The target is a zinc-ribbon domain-containing protein, with this sequence: MSYRPIISNVEEASNNEKDGLYEFIFYLADGTECRTFYNRYPEWKMTNITRLQKTPCPVCRKDFICRCMESFRDNLQQQVIDNEWLEKAIVK

The starting binder is a nanobody, numbered sequentially along its chain: QVQLQESGGGLVQAGGSLRLSCAASGNTSRILEMGWYRQAPGKEREFVAGIFLKSTRYADSVKGRFTISRDNAKNTVYLQMNSLKPEDTAVYYCAAKKLFSKDPYWGQGTQVTVSS

Backbone model:
């Protein structure tokens, strides 16, 4: 069985509106937290994702840095689009 | 589905002013970016001004003369056009975009004619 991430909430962590650089915290249903990095220009695009080391990785079970969440970048981005997560986070 | 309705166009003498309005209706929550484009006869549609949250951008040709603003409570964006020149003559289109959509929503346009 493969890991299936589900976003439960998104919060804006930082922004540089002039340069179009945004950071968000993705809260997943299993308690995993990821920091995501977006460029607005020339178009909105997730450029990086890292897991916060508050809990062990849900894939490899390690409690230190790993790259497992990078494999789910496209899945998470589709959830962002489908549920308008970035729009909700920015408006707050 | 978002609908945009422009108003405020018309005929004005060079040096005059006009204020365009664009009211958004329908599913307007989460529209963070709105703007104005224009198209003169025989030319391609060109960017005029845009607003994203508090940030504004302007085409060089209108900077200092045009001001974009937004009333979020009314879902309305405005374009204040001062010191109008005949070269500003065009159909002005309101545009709105959700973050990841390919195509903006467009209004039907409003004619602005600046006579010399």
């Amino acid at each position: 069985m493969s890991y299936r991430p589900i976003i439960s909430n998104v919060e804006e962590a930082s922004n540089n509106e002039k340069d179009g650089l945004y950071e968000f915290i993705f809260y997943l249903a299993d308690g995993t937290e990821c920091r995501t990095f977006y460029n607005r220009y020339p178009e909105w695009k997730m450029t990086n994702i890292t897991r916060l080391q508050k809990t062990p990785c849900p894939v490899c079970r390690k409690d230190f840095i790993c790259r497992c969440m990078e494999s789910f970048r496209d899945n998470l981005q589709q959830q962002v689009i489908d549920n308008e997560w970035l729009e909700k986070a920015i408006v707050k | 589905q978002v609908q945009l309705q422009e108003s405020g166009g018309g005929l004005v003498q060079a040096g005059g002013s006009l204020r365009l309005s664009c009211a958004a209706s329908g599913n307007t929550s989460r529209i963070l970016e709105m703007g104005w484009y224009r198209q003169a006869p025989g030319k391609e549609r060109e960017f005029v001004a845009g607003i994203f949250l508090k940030s504004t951008r302007y085409a060089d040709s209108v900077k200092g003369r045009f001001t974009i603003s937004r009333d979020n409570a009314k879902n309305t964006v405005y374009l204040q056009m001062n010191s109008l020149k005949p070269e500003d003559t065009a159909v002005y289109y309101c545009a709105a975009k959700k973050l990841f959509s390919k195509d903006p929503y467009w209004g039907q346009g409003t004619q602005v004619t600046v006579s010399s």

Every structure and outcome here is computed, with a score for the predicted interface judging each mutant in place of an experiment.

We begin with two changes in the binder's CDR2, F52L and R57L, and the result is a predicted loss. In the starting design, Phe52 rests against the target's Arg40 and Trp44, while Arg57 sits close to the like charge of Arg40. Removing that repulsion sounds helpful, but a leucine at 52 also gives up the flat aromatic face that suits arginine and tryptophan. The mutant cannot be placed on the target with confidence, so we cannot say which change is responsible. The starting sequence remains our working design.

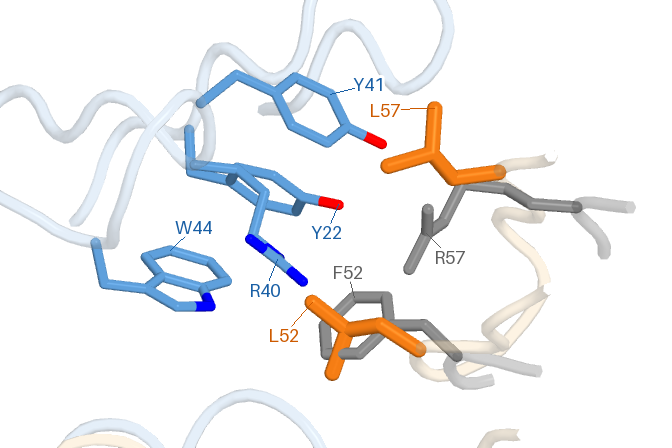
F52L and R57L near the target's Tyr22, Arg40, Tyr41 and Trp44, with old side chains in gray, new ones in orange and target residues in blue. These views use one predicted model apiece and draw its polar contacts as dashes; the discussion ignores those that don't recur across predictions.

Next come S29G in CDR1 and L99M in CDR3, which together give a predicted gain. Ser29 has no consistent contact, and Gly29 only grazes the target's Glu84. Met99 lies against the same target residues as the leucine did: Trp44, Leu86 and Glu87. Meanwhile, the binder's Arg57 is no longer close to Arg40. That relief may help, as may methionine's flexibility, but neither change is tested alone. Both enter the working design.

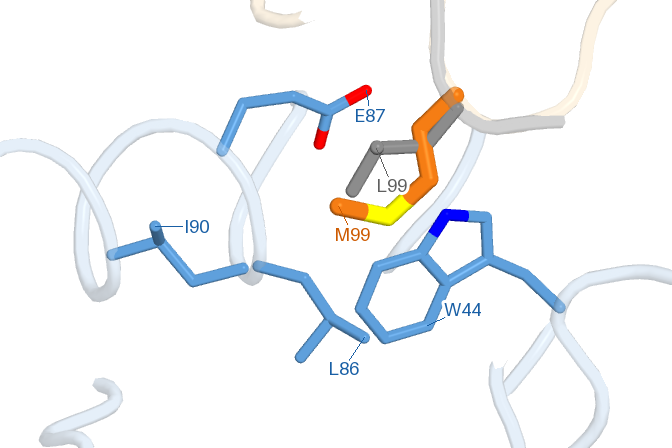
L99M with the target's Trp44, Leu86, Glu87 and Ile90.

Now take L53V, in CDR2. It is far superior by the score. Leu53 presses on the target's Ile90, whereas the shorter valine hardly reaches it. Over in CDR1, the binder's Arg30 picks up a backbone hydrogen bond to the target's Glu84. Perhaps the smaller side chain lets the nanobody settle differently, though the contacts do not fully explain so large an effect. We keep Val53.

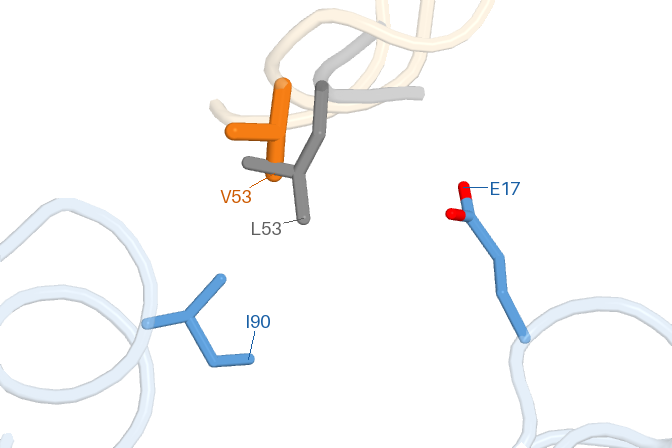
L53V beside the target's Glu17 and Ile90.

With R30I, in CDR1, we get a large predicted gain. Arg30 makes that backbone hydrogen bond and leans on the target's Glu87 and Lys88. Isoleucine preserves all of this and adds packing against Glu84. The salt bridge from the binder's Lys98 to Glu84, seen in the starting design, also returns. Why would a hydrophobic residue suit such charged neighbors? Their side chains have nonpolar stems, and a compact isoleucine probably fits against those without bringing a positive charge near Lys88. Ile30 joins the working design.

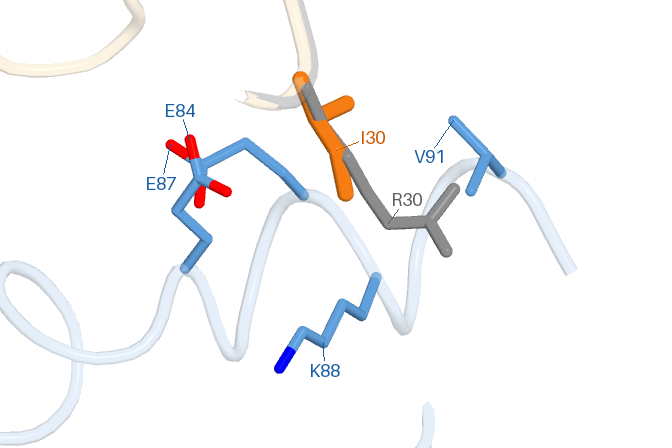
R30I against the target's Glu84, Glu87, Lys88 and Val91.

The following mutant combines L32Y in CDR1 with F52G in CDR2, and it is far inferior by the score. Leu32 normally sits on the target's helical residues Glu87 and Ile90. Tyrosine instead lies against Arg40 and Trp44, hydrogen bonding to the arginine. Those are the former partners of Phe52, and Gly52 holds no lasting contact. The binder's Val53 gains packing on Ile90 and Val91, but its Ser55 loses a hydrogen bond to the target's Glu17. The tyrosine seems a poor replacement for two separate sets of contacts, and neither change is kept.

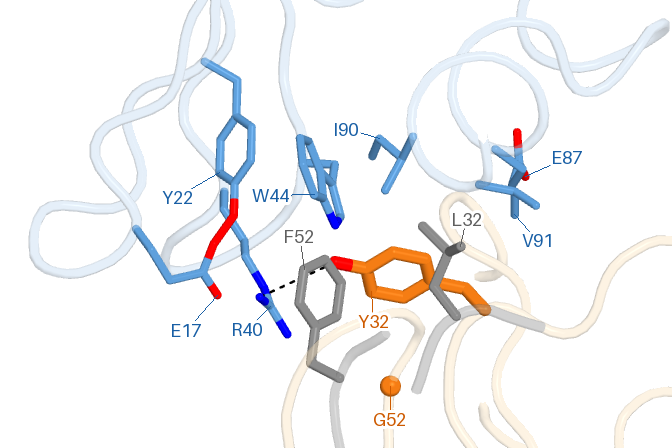
L32Y and F52G amid the target's Glu17, Tyr22, Arg40, Trp44, Glu87, Ile90 and Val91.

What about S55G, in CDR2? Here the predicted loss is large. Without the serine hydroxyl, the hydrogen bond to the target's Glu17 disappears. The binder's Phe52 also comes away from Arg40 and Trp44, while Val53 settles against the target's Tyr22 and Ile90. This suggests that the serine helps position the whole loop, and that a flexible glycine lets it shift. Ser55 stays.

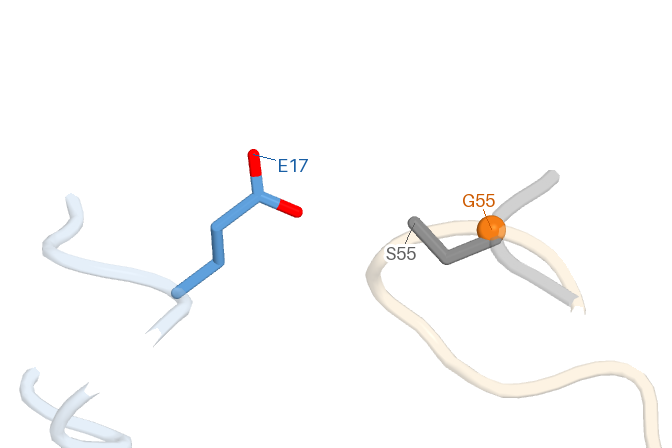
S55G and the target's Glu17.

F52Q, made alone, is much inferior to the working design by the score. Glutamine leaves the target's Arg40 and Trp44 and rests against Glu17. The binder's Val53 gains contact with Ile90, but Ile30 loses its packing on Glu84. A slender polar side chain apparently cannot stand in for the ring here, so we retain Phe52.

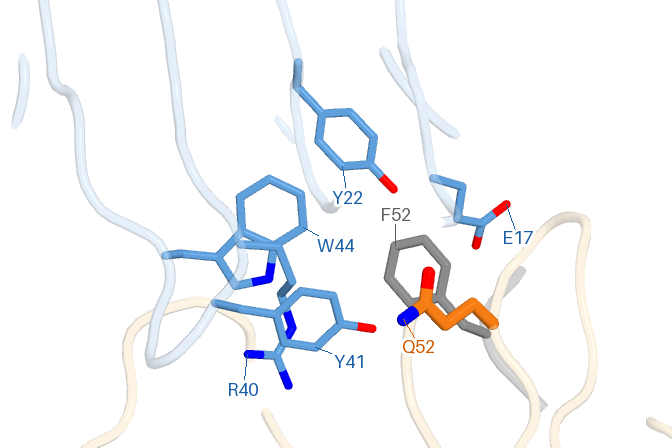
F52Q among the target's Glu17, Tyr22, Arg40, Tyr41 and Trp44.

Turning to CDR3, F100V produces a large predicted loss. Phe100 nestles among the target's Tyr38, Trp44, Gln77, Val80, Ile81 and Leu86, a mostly hydrophobic pocket. Valine reaches only Ile81. It is nonpolar too, but presumably much too short to fill the space, and the phenylalanine remains.

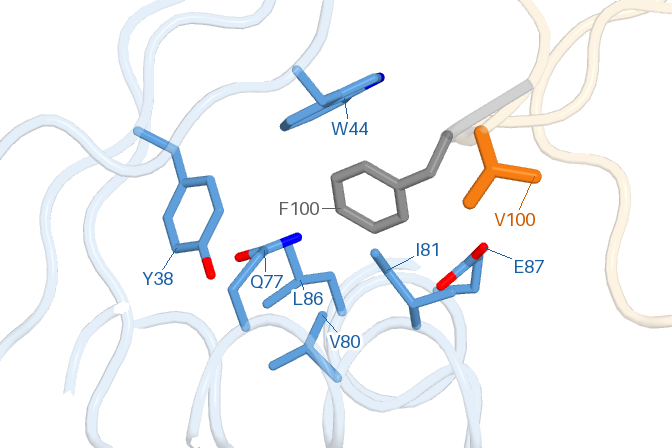
F100V with the target's Tyr38, Trp44, Gln77, Val80, Ile81, Leu86 and Glu87.

Pair F52D with S55H, and the mutant is far inferior by the score. The nanobody adopts a different pose, in which these positions abandon the target's Arg40, Trp44 and Glu17. Asp52 now touches the target's Leu52 and Gln53, hydrogen bonding to the latter's backbone. His55 hydrogen bonds to the target's Glu33 and lies along its Leu52, Gln53 and Lys54. Replacing both CDR2 contacts at once may leave too little to favor the original pose. We discard the pair.

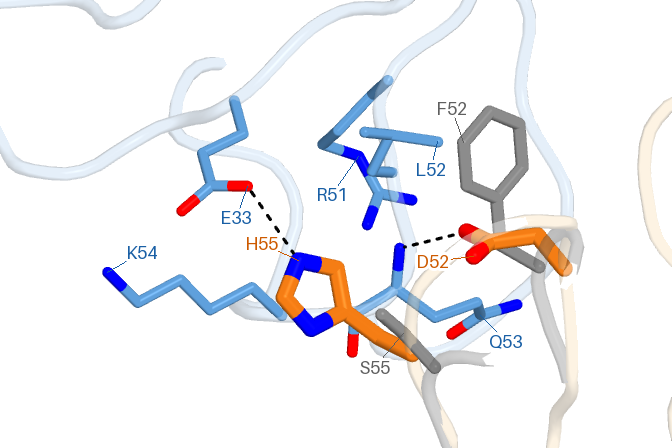
F52D and S55H by the target's Glu33, Arg51, Leu52, Gln53 and Lys54, with the old binder laid onto the new pose.

Back in CDR1, I30Q and L32I together bring a large predicted loss. Gln30 touches and hydrogen bonds to the target's Glu84, but gives up Glu87 and Lys88. Ile32, which branches closer to the backbone than leucine, keeps Glu87 and misses Ile90. Elsewhere, the binder's Arg57 approaches the like-charged Arg40 again, and Phe100 loses touch with Gln77. Thinner packing along the target helix is a likely cause, though we cannot divide the cost between the changes. The working design stands.

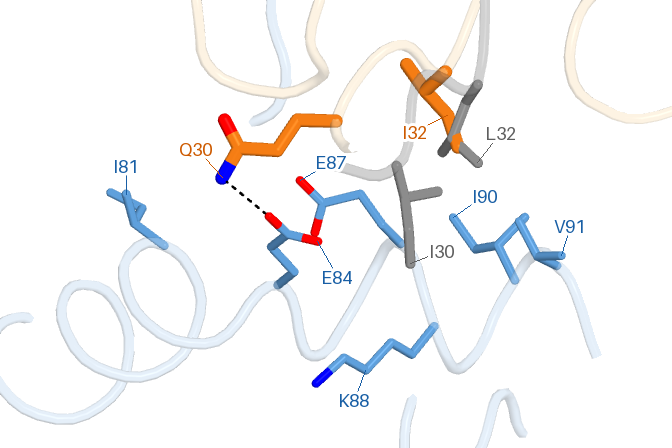
I30Q and L32I facing the target's Ile81, Glu84, Glu87, Lys88, Ile90 and Val91.

Consider G29N with F52W: this mutant is inferior by the score. Asn29, like the glycine, just brushes the target's Glu84. Trp52 keeps Arg40 and Trp44, extends to Glu17 and Ile90, and hydrogen bonds to Tyr22. The binder's Met99 also reaches Ile90. With contacts only added, the loss has no obvious explanation. The bulkier ring may fit awkwardly, or the loop may prefer glycine at 29. Neither change goes forward.

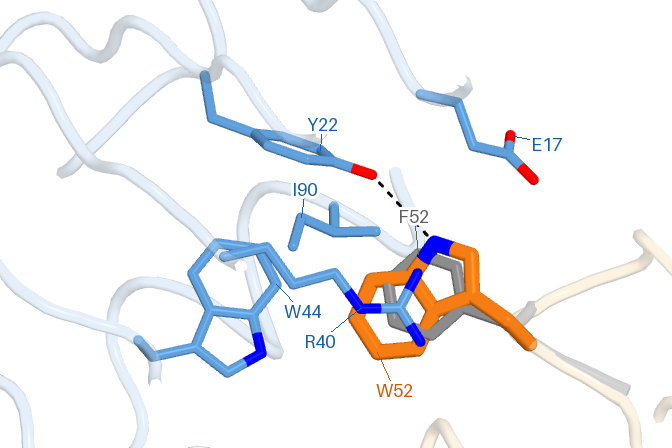
F52W with the target's Glu17, Tyr22, Arg40, Trp44 and Ile90.

F100Y adds just a hydroxyl group, and the outcome is a predicted loss. Of the target's pocket residues, tyrosine retains only Trp44 and Ile81, and it gains no hydrogen bond. The polar tip probably keeps the ring from seating as phenylalanine does. We stay with Phe100.

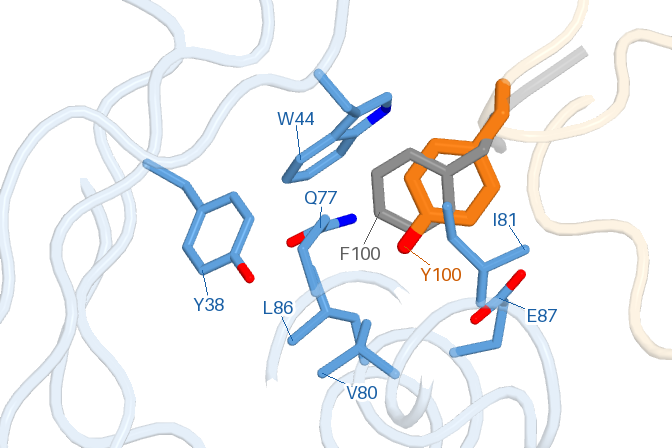
F100Y among the target's Tyr38, Trp44, Gln77, Val80, Ile81, Leu86 and Glu87.

For F100L, the score puts the mutant far below the working design. Leucine still meets the target's Trp44, Gln77, Val80 and Ile81, but misses Tyr38 and Leu86. A new contact between the binder's Met99 and the target's Ile90 does not compensate. The pocket seems to need more than hydrophobicity, and leucine is set aside.

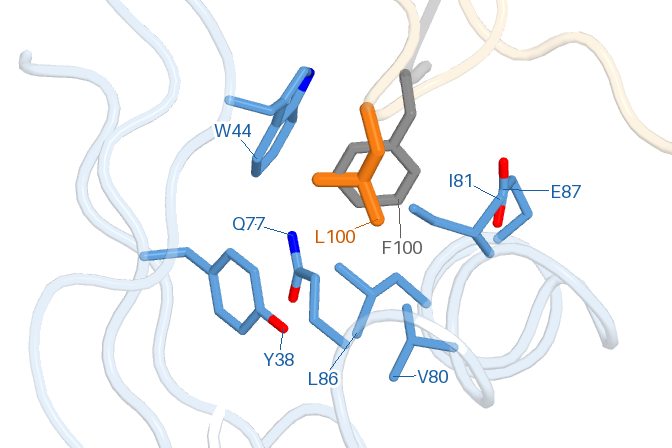
F100L alongside the target's Tyr38, Trp44, Gln77, Val80, Ile81, Leu86 and Glu87.

Then we have F52E, a large predicted loss. Glutamate forms a salt bridge with the target's Arg40, but the ring's packing on Arg40 and Trp44 is gone. The new negative charge also lies near the target's Glu17, which loses its hydrogen bond from the binder's Ser55. Those costs appear to outweigh the salt bridge, and Phe52 is retained.

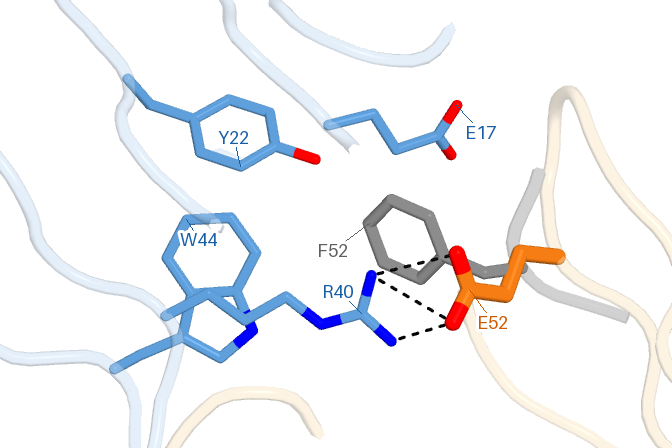
F52E near the target's Glu17, Tyr22, Arg40 and Trp44.

With F100W, the score is essentially unchanged. Tryptophan preserves all of phenylalanine's contacts, with the target's Tyr38, Trp44, Gln77, Val80, Ile81 and Leu86, and adds a hydrogen bond to Glu87. So the modelled pocket accepts a larger ring, although the extra bond brings no clear benefit. The working design keeps Phe100.

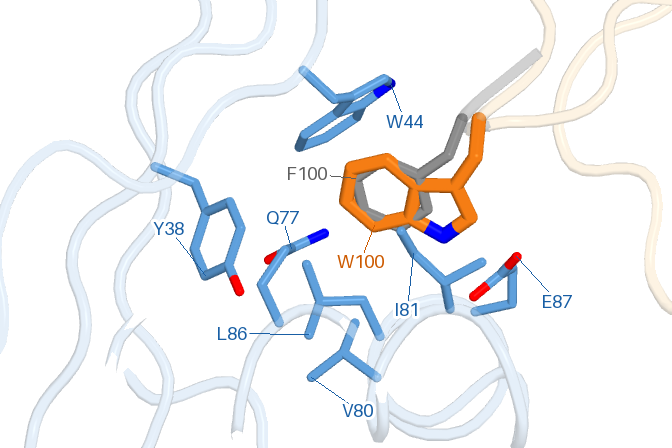
F100W surrounded by the target's Tyr38, Trp44, Gln77, Val80, Ile81, Leu86 and Glu87.

A large predicted loss follows from F100M. Methionine touches the target's Trp44, Ile81 and Leu86, but leaves Tyr38, Gln77 and Val80 uncovered. As with valine and leucine, the likely problem is that an aliphatic chain lacks the breadth of a ring. It is not adopted.

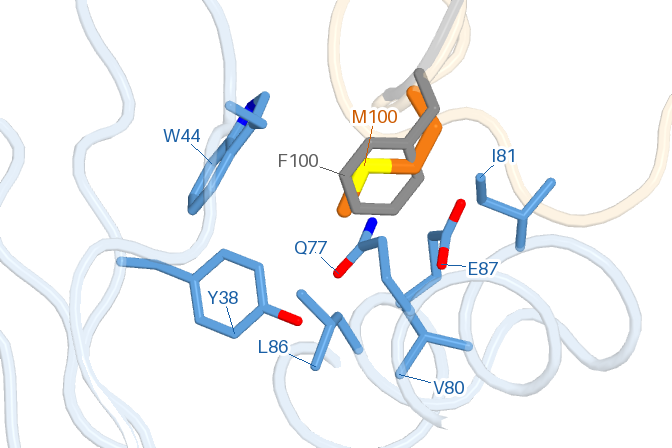
F100M with the target's Tyr38, Trp44, Gln77, Val80, Ile81, Leu86 and Glu87.

Now we see L32Y by itself, and it proves far inferior by the score. Tyrosine again leaves the target's Glu87 and Ile90, this time touching and hydrogen bonding to Trp44. The binder's Phe52 gains a contact with Tyr22. So the tyrosine is costly even with Phe52 present, probably because it cannot take leucine's place against the helix. Leu32 stays.

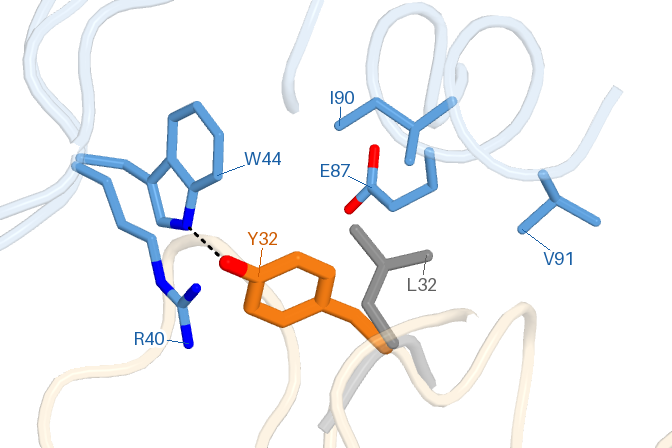
L32Y among the target's Arg40, Trp44, Glu87, Ile90 and Val91.

Combining L32F with F100W yields a large predicted loss. Trp100 makes the same contacts as it did alone, including the hydrogen bond to the target's Glu87. Phe32 keeps Glu87 but loses Ile90, and the binder's Lys98 no longer forms its salt bridge with Glu84. Since F100W alone is neutral, L32F is the likely cause. Like tyrosine and isoleucine, it fails to reproduce leucine's contact with Ile90. Both changes are dropped.

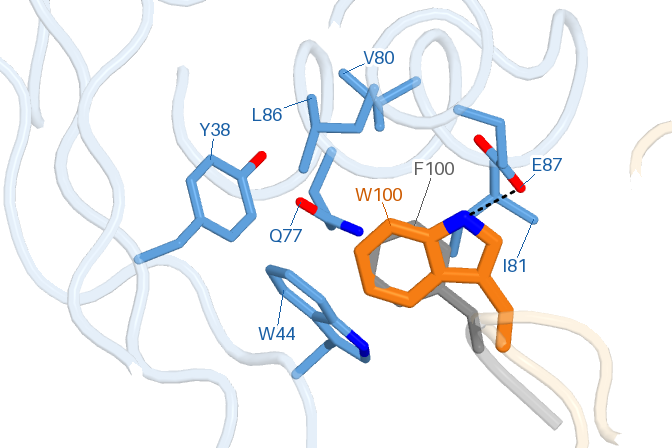
F100W, in the double mutant, with the target's Tyr38, Trp44, Gln77, Val80, Ile81, Leu86 and Glu87.

I30R, together with D103A in CDR3, is inferior by the score. Position 103 has no regular target contact as either aspartate or alanine. The restored Arg30 keeps the backbone hydrogen bond and the contacts with the target's Glu87 and Lys88, but its packing on Glu84 goes, as does the Lys98 salt bridge. This mirrors R30I and points to the arginine, although D103A is never tested alone. We keep Ile30 and Asp103.

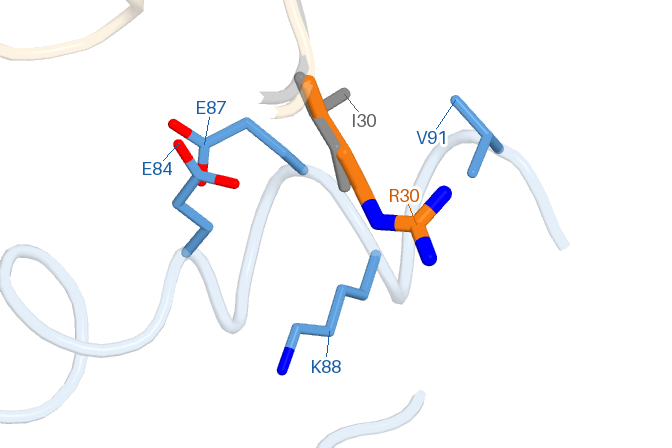
I30R against the target's Glu84, Glu87, Lys88 and Val91.

The best design overall therefore carries S29G, R30I, L53V and L99M. It is far superior to the start by the score, and its interface is predicted with confidence.

Here is its sequence: QVQLQESGGGLVQAGGSLRLSCAASGNTGIILEMGWYRQAPGKEREFVAGIFVKSTRYADSVKGRFTISRDNAKNTVYLQMNSLKPEDTAVYYCAAKKMFSKDPYWGQGTQVTVSS

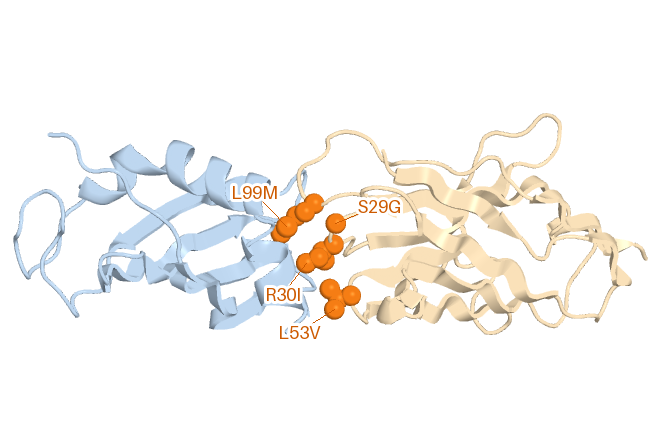
The final complex, with the target in pale blue, the binder in pale orange and side chains that differ from the start as orange spheres.

So what does this target want? In CDR3, the predictions favor phenylalanine or tryptophan at 100, filling the pocket formed by the target's Tyr38, Trp44, Gln77, Val80, Ile81 and Leu86, with Met99 alongside. In CDR1, they favor isoleucine at 30 against Glu84, Glu87 and Lys88, and leucine at 32 against Glu87 and Ile90. In CDR2, they favor phenylalanine at 52 on Arg40 and Trp44, a small valine at 53, and serine at 55 to hydrogen bond with Glu17. The binder's Glu33 and Lys98 supply salt bridges to Arg40 and Glu84, though neither was varied.

The predictions disfavor aliphatic side chains or tyrosine at 100, aromatic rings at 32, glutamine or glutamate at 52, glycine at 55 and arginine at 30. Across these mutants, a new hydrogen bond or salt bridge generally fails to make up for lost packing.